# Reading a nanobody interface on a Roadblock/LAMTOR2 domain

The target, a Roadblock/LAMTOR2 domain-containing protein: MDEVLKEILRLEHSKGALVVGRDGLVISSVGMVDLDIDTVGALASSTLGTTEVLGEEAKLGKLDQIILQYKDGIALVQIISDEWILFLMGDRSMNIGMARYVIRKVAPKIVESLTKSF

The starting nanobody: QVQLQESGGGLVQAGGSLRLSCTYSGQTSGIFLNGWFRQAPGKERETVATIGVSTSKTQYADAVKGRFTISRDNAKDTVYLEMNSLKPEDTAVYYCASRFRTEDYSPAPNWGQGTQVTVSS

Modelled complex:
Amino acid sequence: MDEVLKEILRLEHSKGALVVGRDGLVISSVGMVDLDIDTVGALASSTLGTTEVLGEEAKLGKLDQIILQYKDGIALVQIISDEWILFLMGDRSMNIGMARYVIRKVAPKIVESLTKSF
Amino acid sequence: QVQLQESGGGLVQAGGSLRLSCTYSGQTSGIFLNGWFRQAPGKERETVATIGVSTSKTQYADAVKGRFTISRDNAKDTVYLEMNSLKPEDTAVYYCASRFRTEDYSPAPNWGQGTQVTVSS
């Protein structure tokens, strides 16, 4: 599991990643130095829930991904299964397209690691 | 901290049914996935079914789809496996398991002791 999540951090300018349950439970964490991991995970989950409702009310269909641009960084919140989401953060130089590609490649490996490997 | 105890195994004729129960106790916070696994003689342990704690979404091995049903009763802290239309190839030791998050933010398994299911032809 840690090796799969660490693969994401090979992306240049990435700084941390979390796997979080829909209920806000942080299942796995890499690279989240000097951060309140539980708070960030809970906020990512809450943000996803609110954004899903927005998409439903606006008739945009099922939410796939949230991209957040801040003054000093970029975060992505990606649905990876019915149960789990992936939170990825990096500095402003992180390439969003490459981040989305890496997430798409790694997400199935994360789900398999949680469900089939013990 | 979490203890899992299986029950309900036994000997049954082909075409028959059994219900397995897994009662969990102790500190259950941090559990994010429950499942049933099985190991036949001379084979590796394999996933039979899982159920997510957040959404109660289920997943099944192809070999048991349509015949087995996993469910959870939160009031009783119990996970069930209903096994119908049993076949001799379902003969195995069945294990319940949970996945939980450690304090180091890493997923870890917890296993029951197993219960034997034998399906005679």

The site on the target includes strand residues Ile27, Ser28, Ser29 and Trp84, and the helical stretch from Ser113 to Thr115. Around them lie loop residues such as Leu25, Val26 and Phe118, and acidic groups on Asp23, Asp38, Asp82 and Glu83.

All structures here are computed, so every effect on binding is a prediction, not a measurement. Each step alters the incumbent, the best design so far. Substitutions are always in the nanobody, and numbering runs sequentially along each chain, without an antibody scheme.

## 1. What does S54A+K57R do in CDR2?

Computed binding goes up. Ala54 gives up serine's hydrogen bond to the target's Asp23, but rests against Arg22 and Asp23 and keeps its backbone bond to Glu83. Arg57 adds a salt bridge to the target's Asp82, which lysine only leaned on. Arginine plausibly suits this acidic loop, though the credit belongs to the pair. Both substitutions are carried forward.

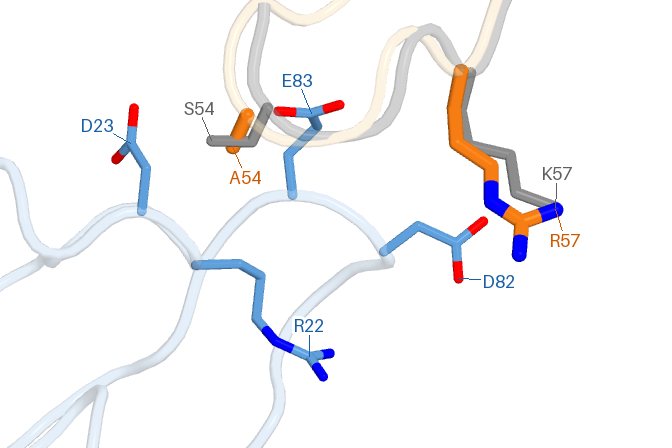
S54A+K57R beside the target's Arg22, Asp23, Asp82 and Glu83, with old side chains gray, new ones orange and target residues blue. Only one of the repeated predictions is pictured each time, with dashes for its possible hydrogen bonds; the text goes by what most predictions agree on, which may be fewer bonds.

## 2. How does G30L fare in CDR1?

It gives a better predicted binder and joins the incumbent. Like the glycine before it, Leu30 only grazes the target's Leu25, so local contacts don't explain the gain. Over in CDR3, Ser106 picks up a hydrogen bond to the target's Asp2.

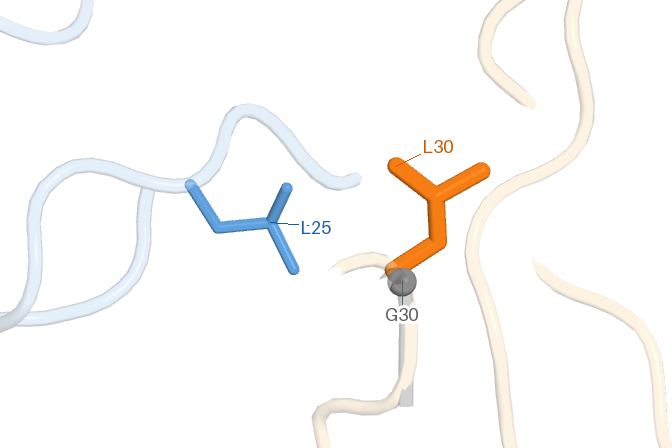
G30L near the target's Leu25.

## 3. What happens with L33R?

The substitution is predicted to be very harmful. In the incumbent, Leu33 of CDR1 lies against the target's Thr115 and Phe118; with arginine, the model finds no reliable bound arrangement. A long, charged side chain probably fits this largely nonpolar spot badly. Leucine stays.

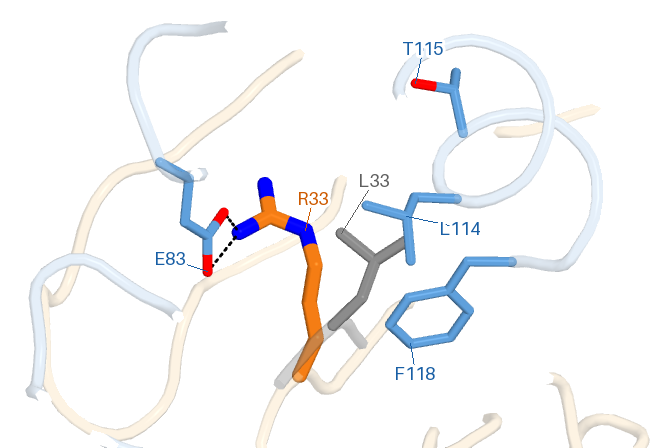
L33R with the target's Glu83, Leu114, Thr115 and Phe118.

## 4. Where does G52F+P109A lead?

Computed binding rises, and the pair is kept. Gly52 in CDR2 hardly reached the target's Glu83, whereas Phe52 spreads across Glu83, Trp84 and Thr115. In CDR3, Ala109 meets the target's Phe118 just as proline did.

CDR2's other contacts shift too: Arg57 gains a salt bridge to Glu83, while Ala54 and Thr55 lose their backbone bonds to it. Filling empty space with a ring is an attractive explanation, but neither substitution is tested alone.

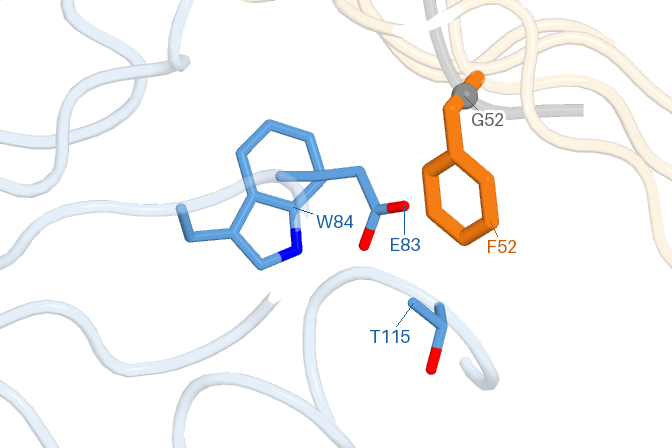
G52F with the target's Glu83, Trp84 and Thr115.

## 5. Does S29V+R57H make a difference?

The pair is predicted to be harmless, with no clear gain, so the incumbent stands. Position 29 in CDR1 skims the target's Leu25 either way. His57 replaces the salt bridge to the target's Glu83 with a hydrogen bond and close packing, suggesting that a polar partner can serve here without a full charge.

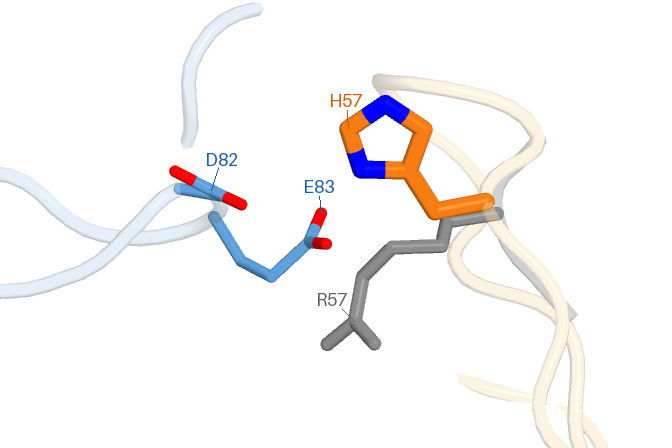
R57H next to the target's Asp82 and Glu83.

## 6. What comes of T55G+R101K?

This is a far poorer predicted binder, and it is dropped. Thr55 in CDR2 nestles against the target's Glu83 and hydrogen-bonds to it, while glycine holds no lasting contact. In CDR3, Lys101 preserves the salt bridge to the target's Asp38, but loses arginine's bond to the Val26 backbone and trades packing on Val26 and Ile27 for Leu25. Either substitution could be responsible.

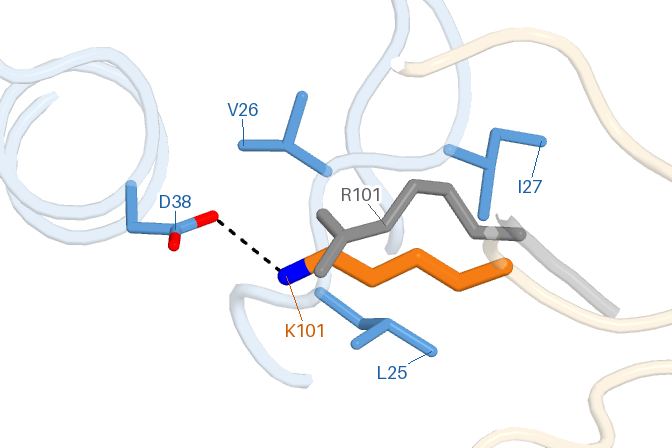
R101K among the target's Leu25, Val26, Ile27 and Asp38.

## 7. How does CDR3 respond to R99S+Y105T?

Computed binding falls sharply, and neither substitution is kept. Arg99 hydrogen-bonds to the target's backbone at Ser113 and Leu114 and lies along Ser117 and Phe118; serine manages only a bond to Ser117.

Tyr105 covers the target's Val26, Ser28, Ser29, Ile37 and Asp38, bonding to Asp38 and pairing backbones with Ser29. Threonine is left with a hydrogen bond to Ser29. Both replacements look too short to do the old work.

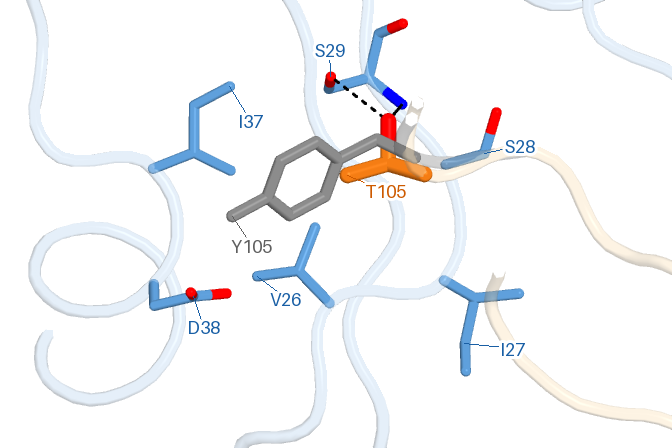
Y105T facing the target's Val26 to Ser29, Ile37 and Asp38.

## 8. What is the effect of S29N+R101S?

Computed binding holds about level, leaving the incumbent in place. Asn29 remains marginal to the target's Leu25. Ser101 loses the salt bridge to the target's Asp38, yet hydrogen-bonds to the backbone of Val26 and Ile27 and still touches Ile27. Lysine in step 6 kept the bridge and lost the backbone bond, so the backbone bond may matter more, although both variants carry another substitution.

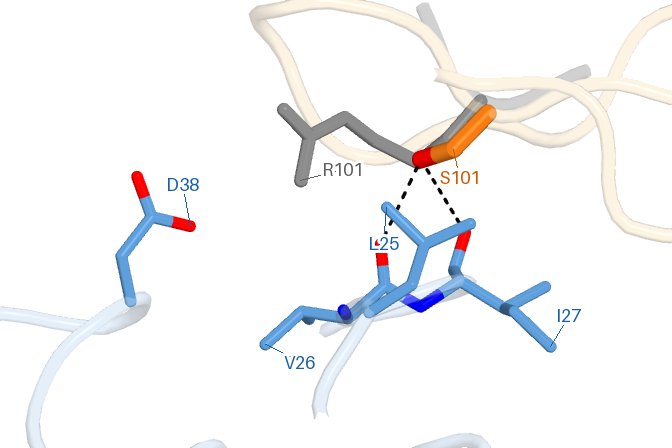
R101S with the target's Leu25, Val26, Ile27 and Asp38.

## 9. What does R99S do on its own?

Alone, it is predicted to be severely harmful and is discarded. No dependable complex emerges once arginine's bonds to the target's Ser113 and Leu114 backbone are taken away. Carbonyls at the end of a helix welcome positively charged hydrogen-bond donors, which may be why arginine fits. This substitution could account for step 7's drop by itself.

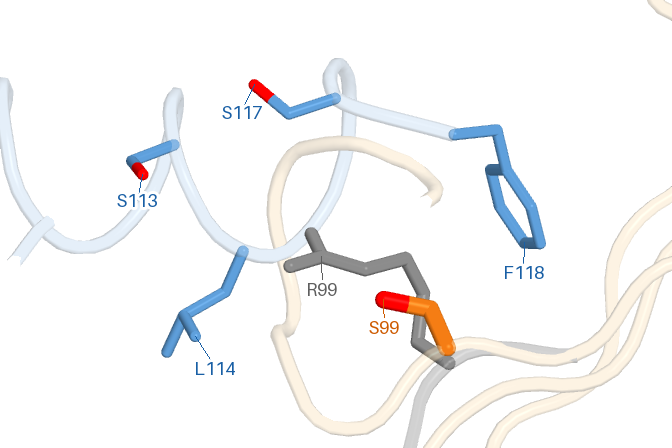
R99S laid onto the incumbent's pose, by the target's Ser113, Leu114, Ser117 and Phe118.

## 10. How does F32I+Y105W turn out?

The result is a much poorer predicted binder, and the incumbent remains. Phe32 of CDR1 normally sits on a hydrophobic patch made by the target's Ile27, Trp84 and Leu114, but this variant cannot be placed with confidence. Isoleucine may underfill that patch, or tryptophan, bulkier and lacking a hydroxyl, may misfit Tyr105's place beside the target's Asp38.

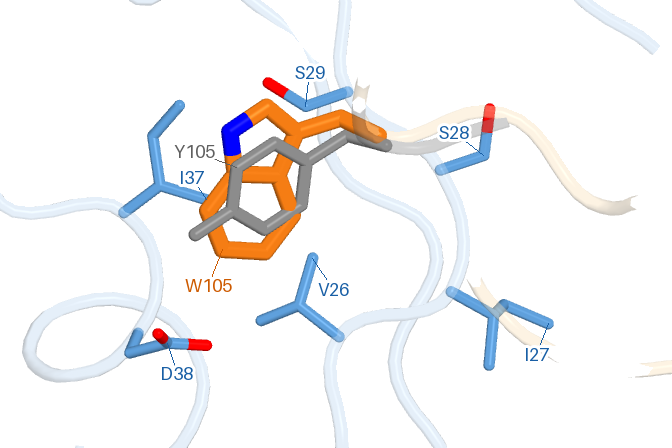
Y105W against the target's Val26 to Ser29, Ile37 and Asp38.

## 11. What follows from S98R+R101Y?

Computed binding drops steeply, so both are set aside. Ser98 in CDR3 only brushes the target's Phe118, while Arg101 engages Val26, Ile27 and Asp38. The variant has no trustworthy pose. Since serine is tolerated at 101, lost charge there is an unlikely sole cause; a rigid ring at 101 or a large charged group at 98 may disturb the loop.

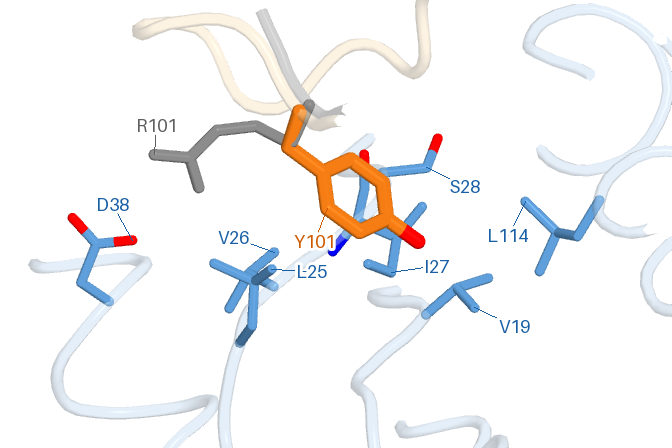
R101Y laid onto the incumbent's pose, near the target's Leu25, Val26, Ile27, Asp38 and Leu114.

## 12. Does L33I+A54T move the prediction?

Hardly: the pair is predicted to be harmless and is not adopted. Ile33 retains the target's Thr115 and Phe118 and also reaches Trp84, consistent with a preference for nonpolar side chains there. Thr54 adds contact with the target's Arg22 and a hydrogen bond to Asp23. These additions bring no evident benefit.

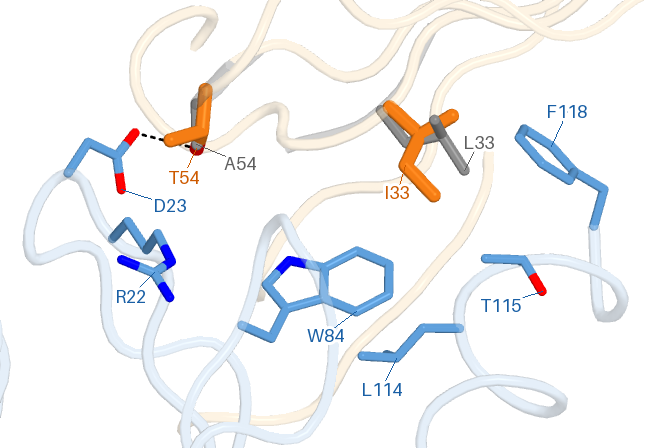
L33I+A54T with the target's Arg22, Asp23, Trp84, Thr115 and Phe118.

## 13. What about S98D+Y105R?

This pair is predicted to be strongly harmful and goes no further. Arg105 keeps the backbone pairing with the target's Ser29, touches Ile37 and forms a salt bridge with Asp38, but tyrosine's packing on Val26, Ser28 and Ser29 is gone. A charge pair may be poor payment for the ring. Asp98 stays peripheral to the target's Phe118, though its charge could also contribute.

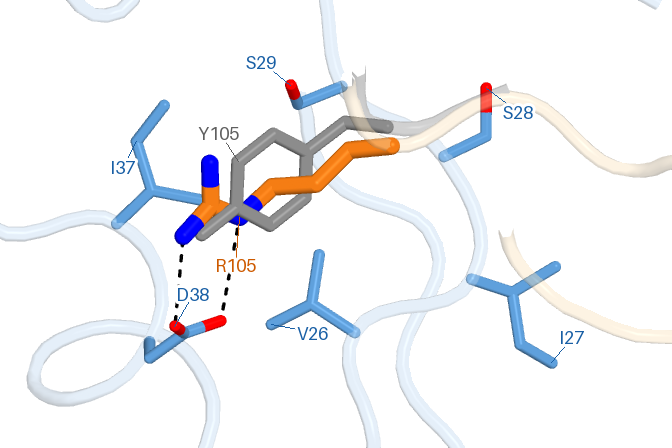
Y105R beside the target's Val26 to Ser29, Ile37 and Asp38.

## 14. How does A54R+R99N compare?

It is a far poorer predicted binder than the incumbent, which stays. Arg54 rests on the target's Asp23 without forming a salt bridge. Asn99 still meets the target's Ser117 and Phe118 but misses the Ser113 and Leu114 backbone, and the nanobody's Leu33 and Phe52 both lose contact with Thr115. Given step 9, the missing Arg99 is the likelier cause.

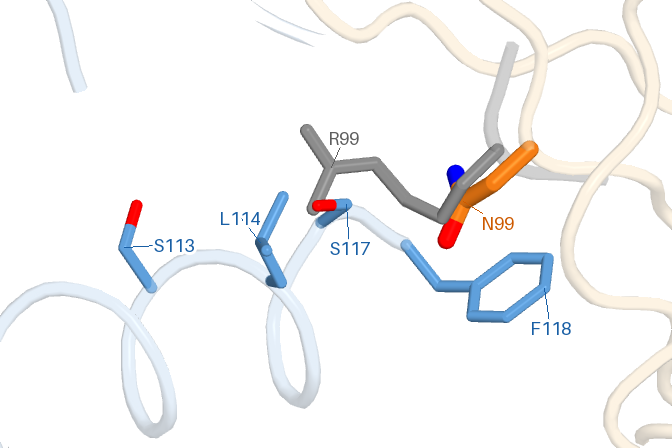
R99N with the target's Ser113, Leu114, Ser117 and Phe118.

## 15. What does F32M+F52H bring?

Computed binding goes down heavily, and the pair is rejected. Both phenylalanines lie against the target's Trp84 in the incumbent, and without them no convincing complex forms in the model. Flexible methionine and the more polar histidine may cover this surface less well, but their effects cannot be separated.

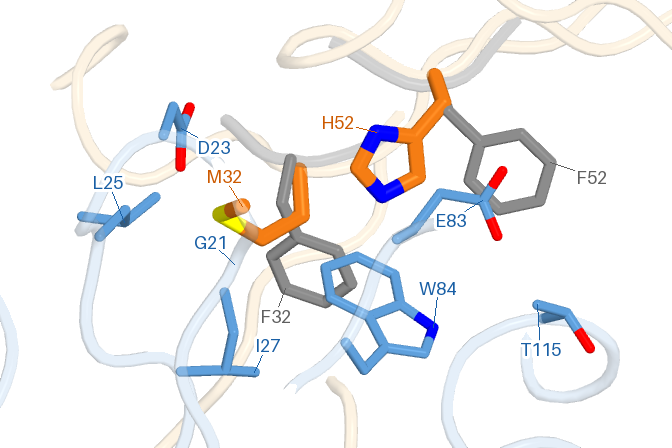
F32M+F52H laid onto the incumbent's pose, around the target's Leu25, Ile27, Glu83, Trp84 and Thr115.

## 16. What is the verdict on R99P?

Proline is predicted to be very harmful, so arginine is retained. The variant's placement is uncertain. Proline has no donor to offer the target's Ser113 and Leu114 backbone, and it may also constrain CDR3 awkwardly.

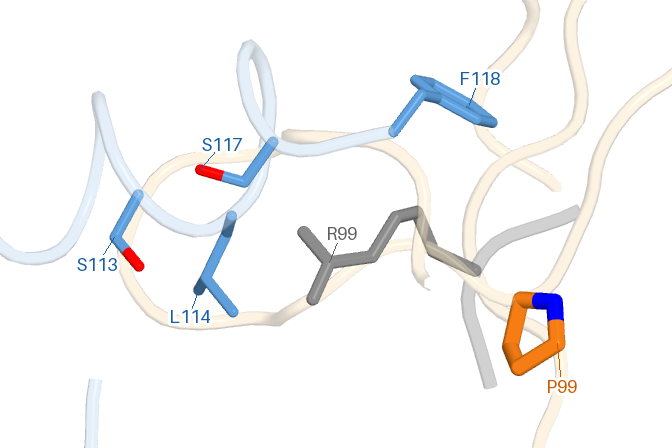
R99P laid onto the incumbent's pose, by the target's Ser113, Leu114, Ser117 and Phe118.

## 17. How does CDR1 take S29L+I31L?

Computed binding goes down, less drastically than in step 16, and the incumbent holds. Both positions barely reach the target's Leu25 before or after, and the nanobody's Arg57 even gains contact with the target's Asp82. The contacts leave this decline unexplained.

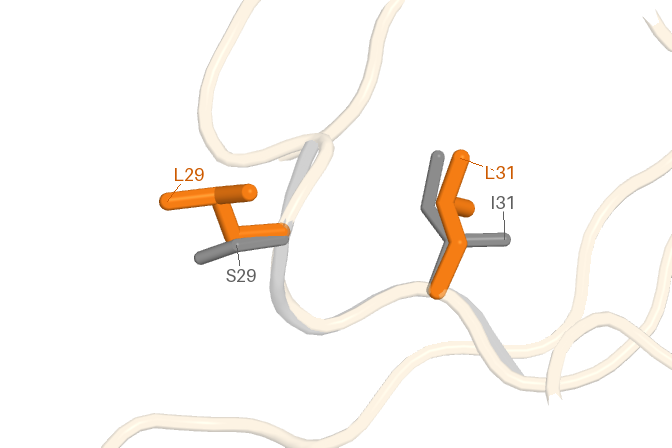
S29L+I31L, with no target residue close enough to be drawn.

## 18. What happens with F32V+R99Y?

The variant is a much poorer predicted binder and is dropped. It yields no credible pose. Valine presumably covers less of the target's Ile27, Trp84 and Leu114 than phenylalanine, and tyrosine lacks arginine's charged tip for the helix end. Either change might be enough.

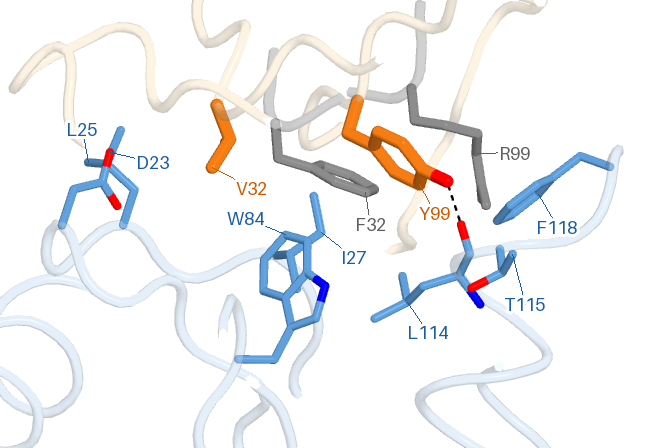
F32V+R99Y laid onto the incumbent's pose, with the target's Ile27, Trp84, Leu114, Thr115 and Phe118.

## The resulting design

The best design comes from step 4 and carries G30L+G52F+S54A+K57R+P109A. It is a far better predicted binder than the starting nanobody, with a confidently modelled interface.

Its sequence: QVQLQESGGGLVQAGGSLRLSCTYSGQTSLIFLNGWFRQAPGKERETVATIFVATSRTQYADAVKGRFTISRDNAKDTVYLEMNSLKPEDTAVYYCASRFRTEDYSPAANWGQGTQVTVSS

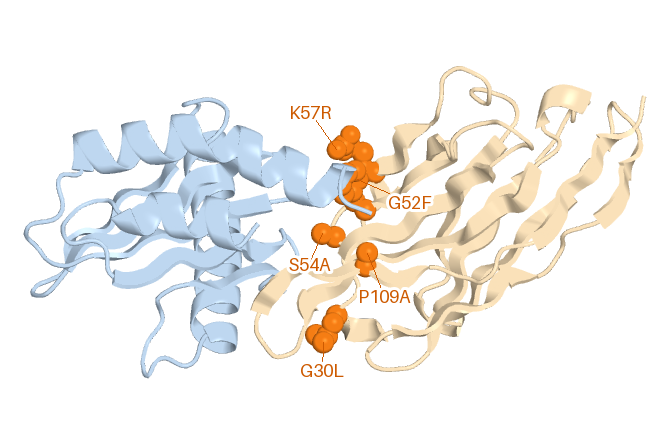
The final complex, with the target pale blue, the nanobody pale orange and side chains that differ from the start as orange spheres.

## What this target wants

The predictions favor arginine at nanobody position 99, bonding to the target's backbone at Ser113 and Leu114. This is the clearest preference, since serine and proline each cause a large computed loss alone.

They also favor nonpolar cover for the target's hydrophobic surface: Phe32 and Phe52 around Trp84, leucine or isoleucine at 33 by Thr115 and Phe118, and Tyr105 between Val26 and Asp38. The case for the aromatics rests on paired substitutions. The nanobody's Phe37, Ala97, Ala109 and Trp111 also surround Phe118, and Leu30 is favored for unclear reasons.

Polar positions look more flexible. The models accept arginine or serine at 101, each bonding to the target's Val26 backbone, and arginine or histidine at 57, joining Thr55 at the target's Glu83. Alanine or threonine serves at 54.

The predictions argue against replacing Arg99, putting arginine at 33, or giving up the interface rings, even in exchange for a salt bridge.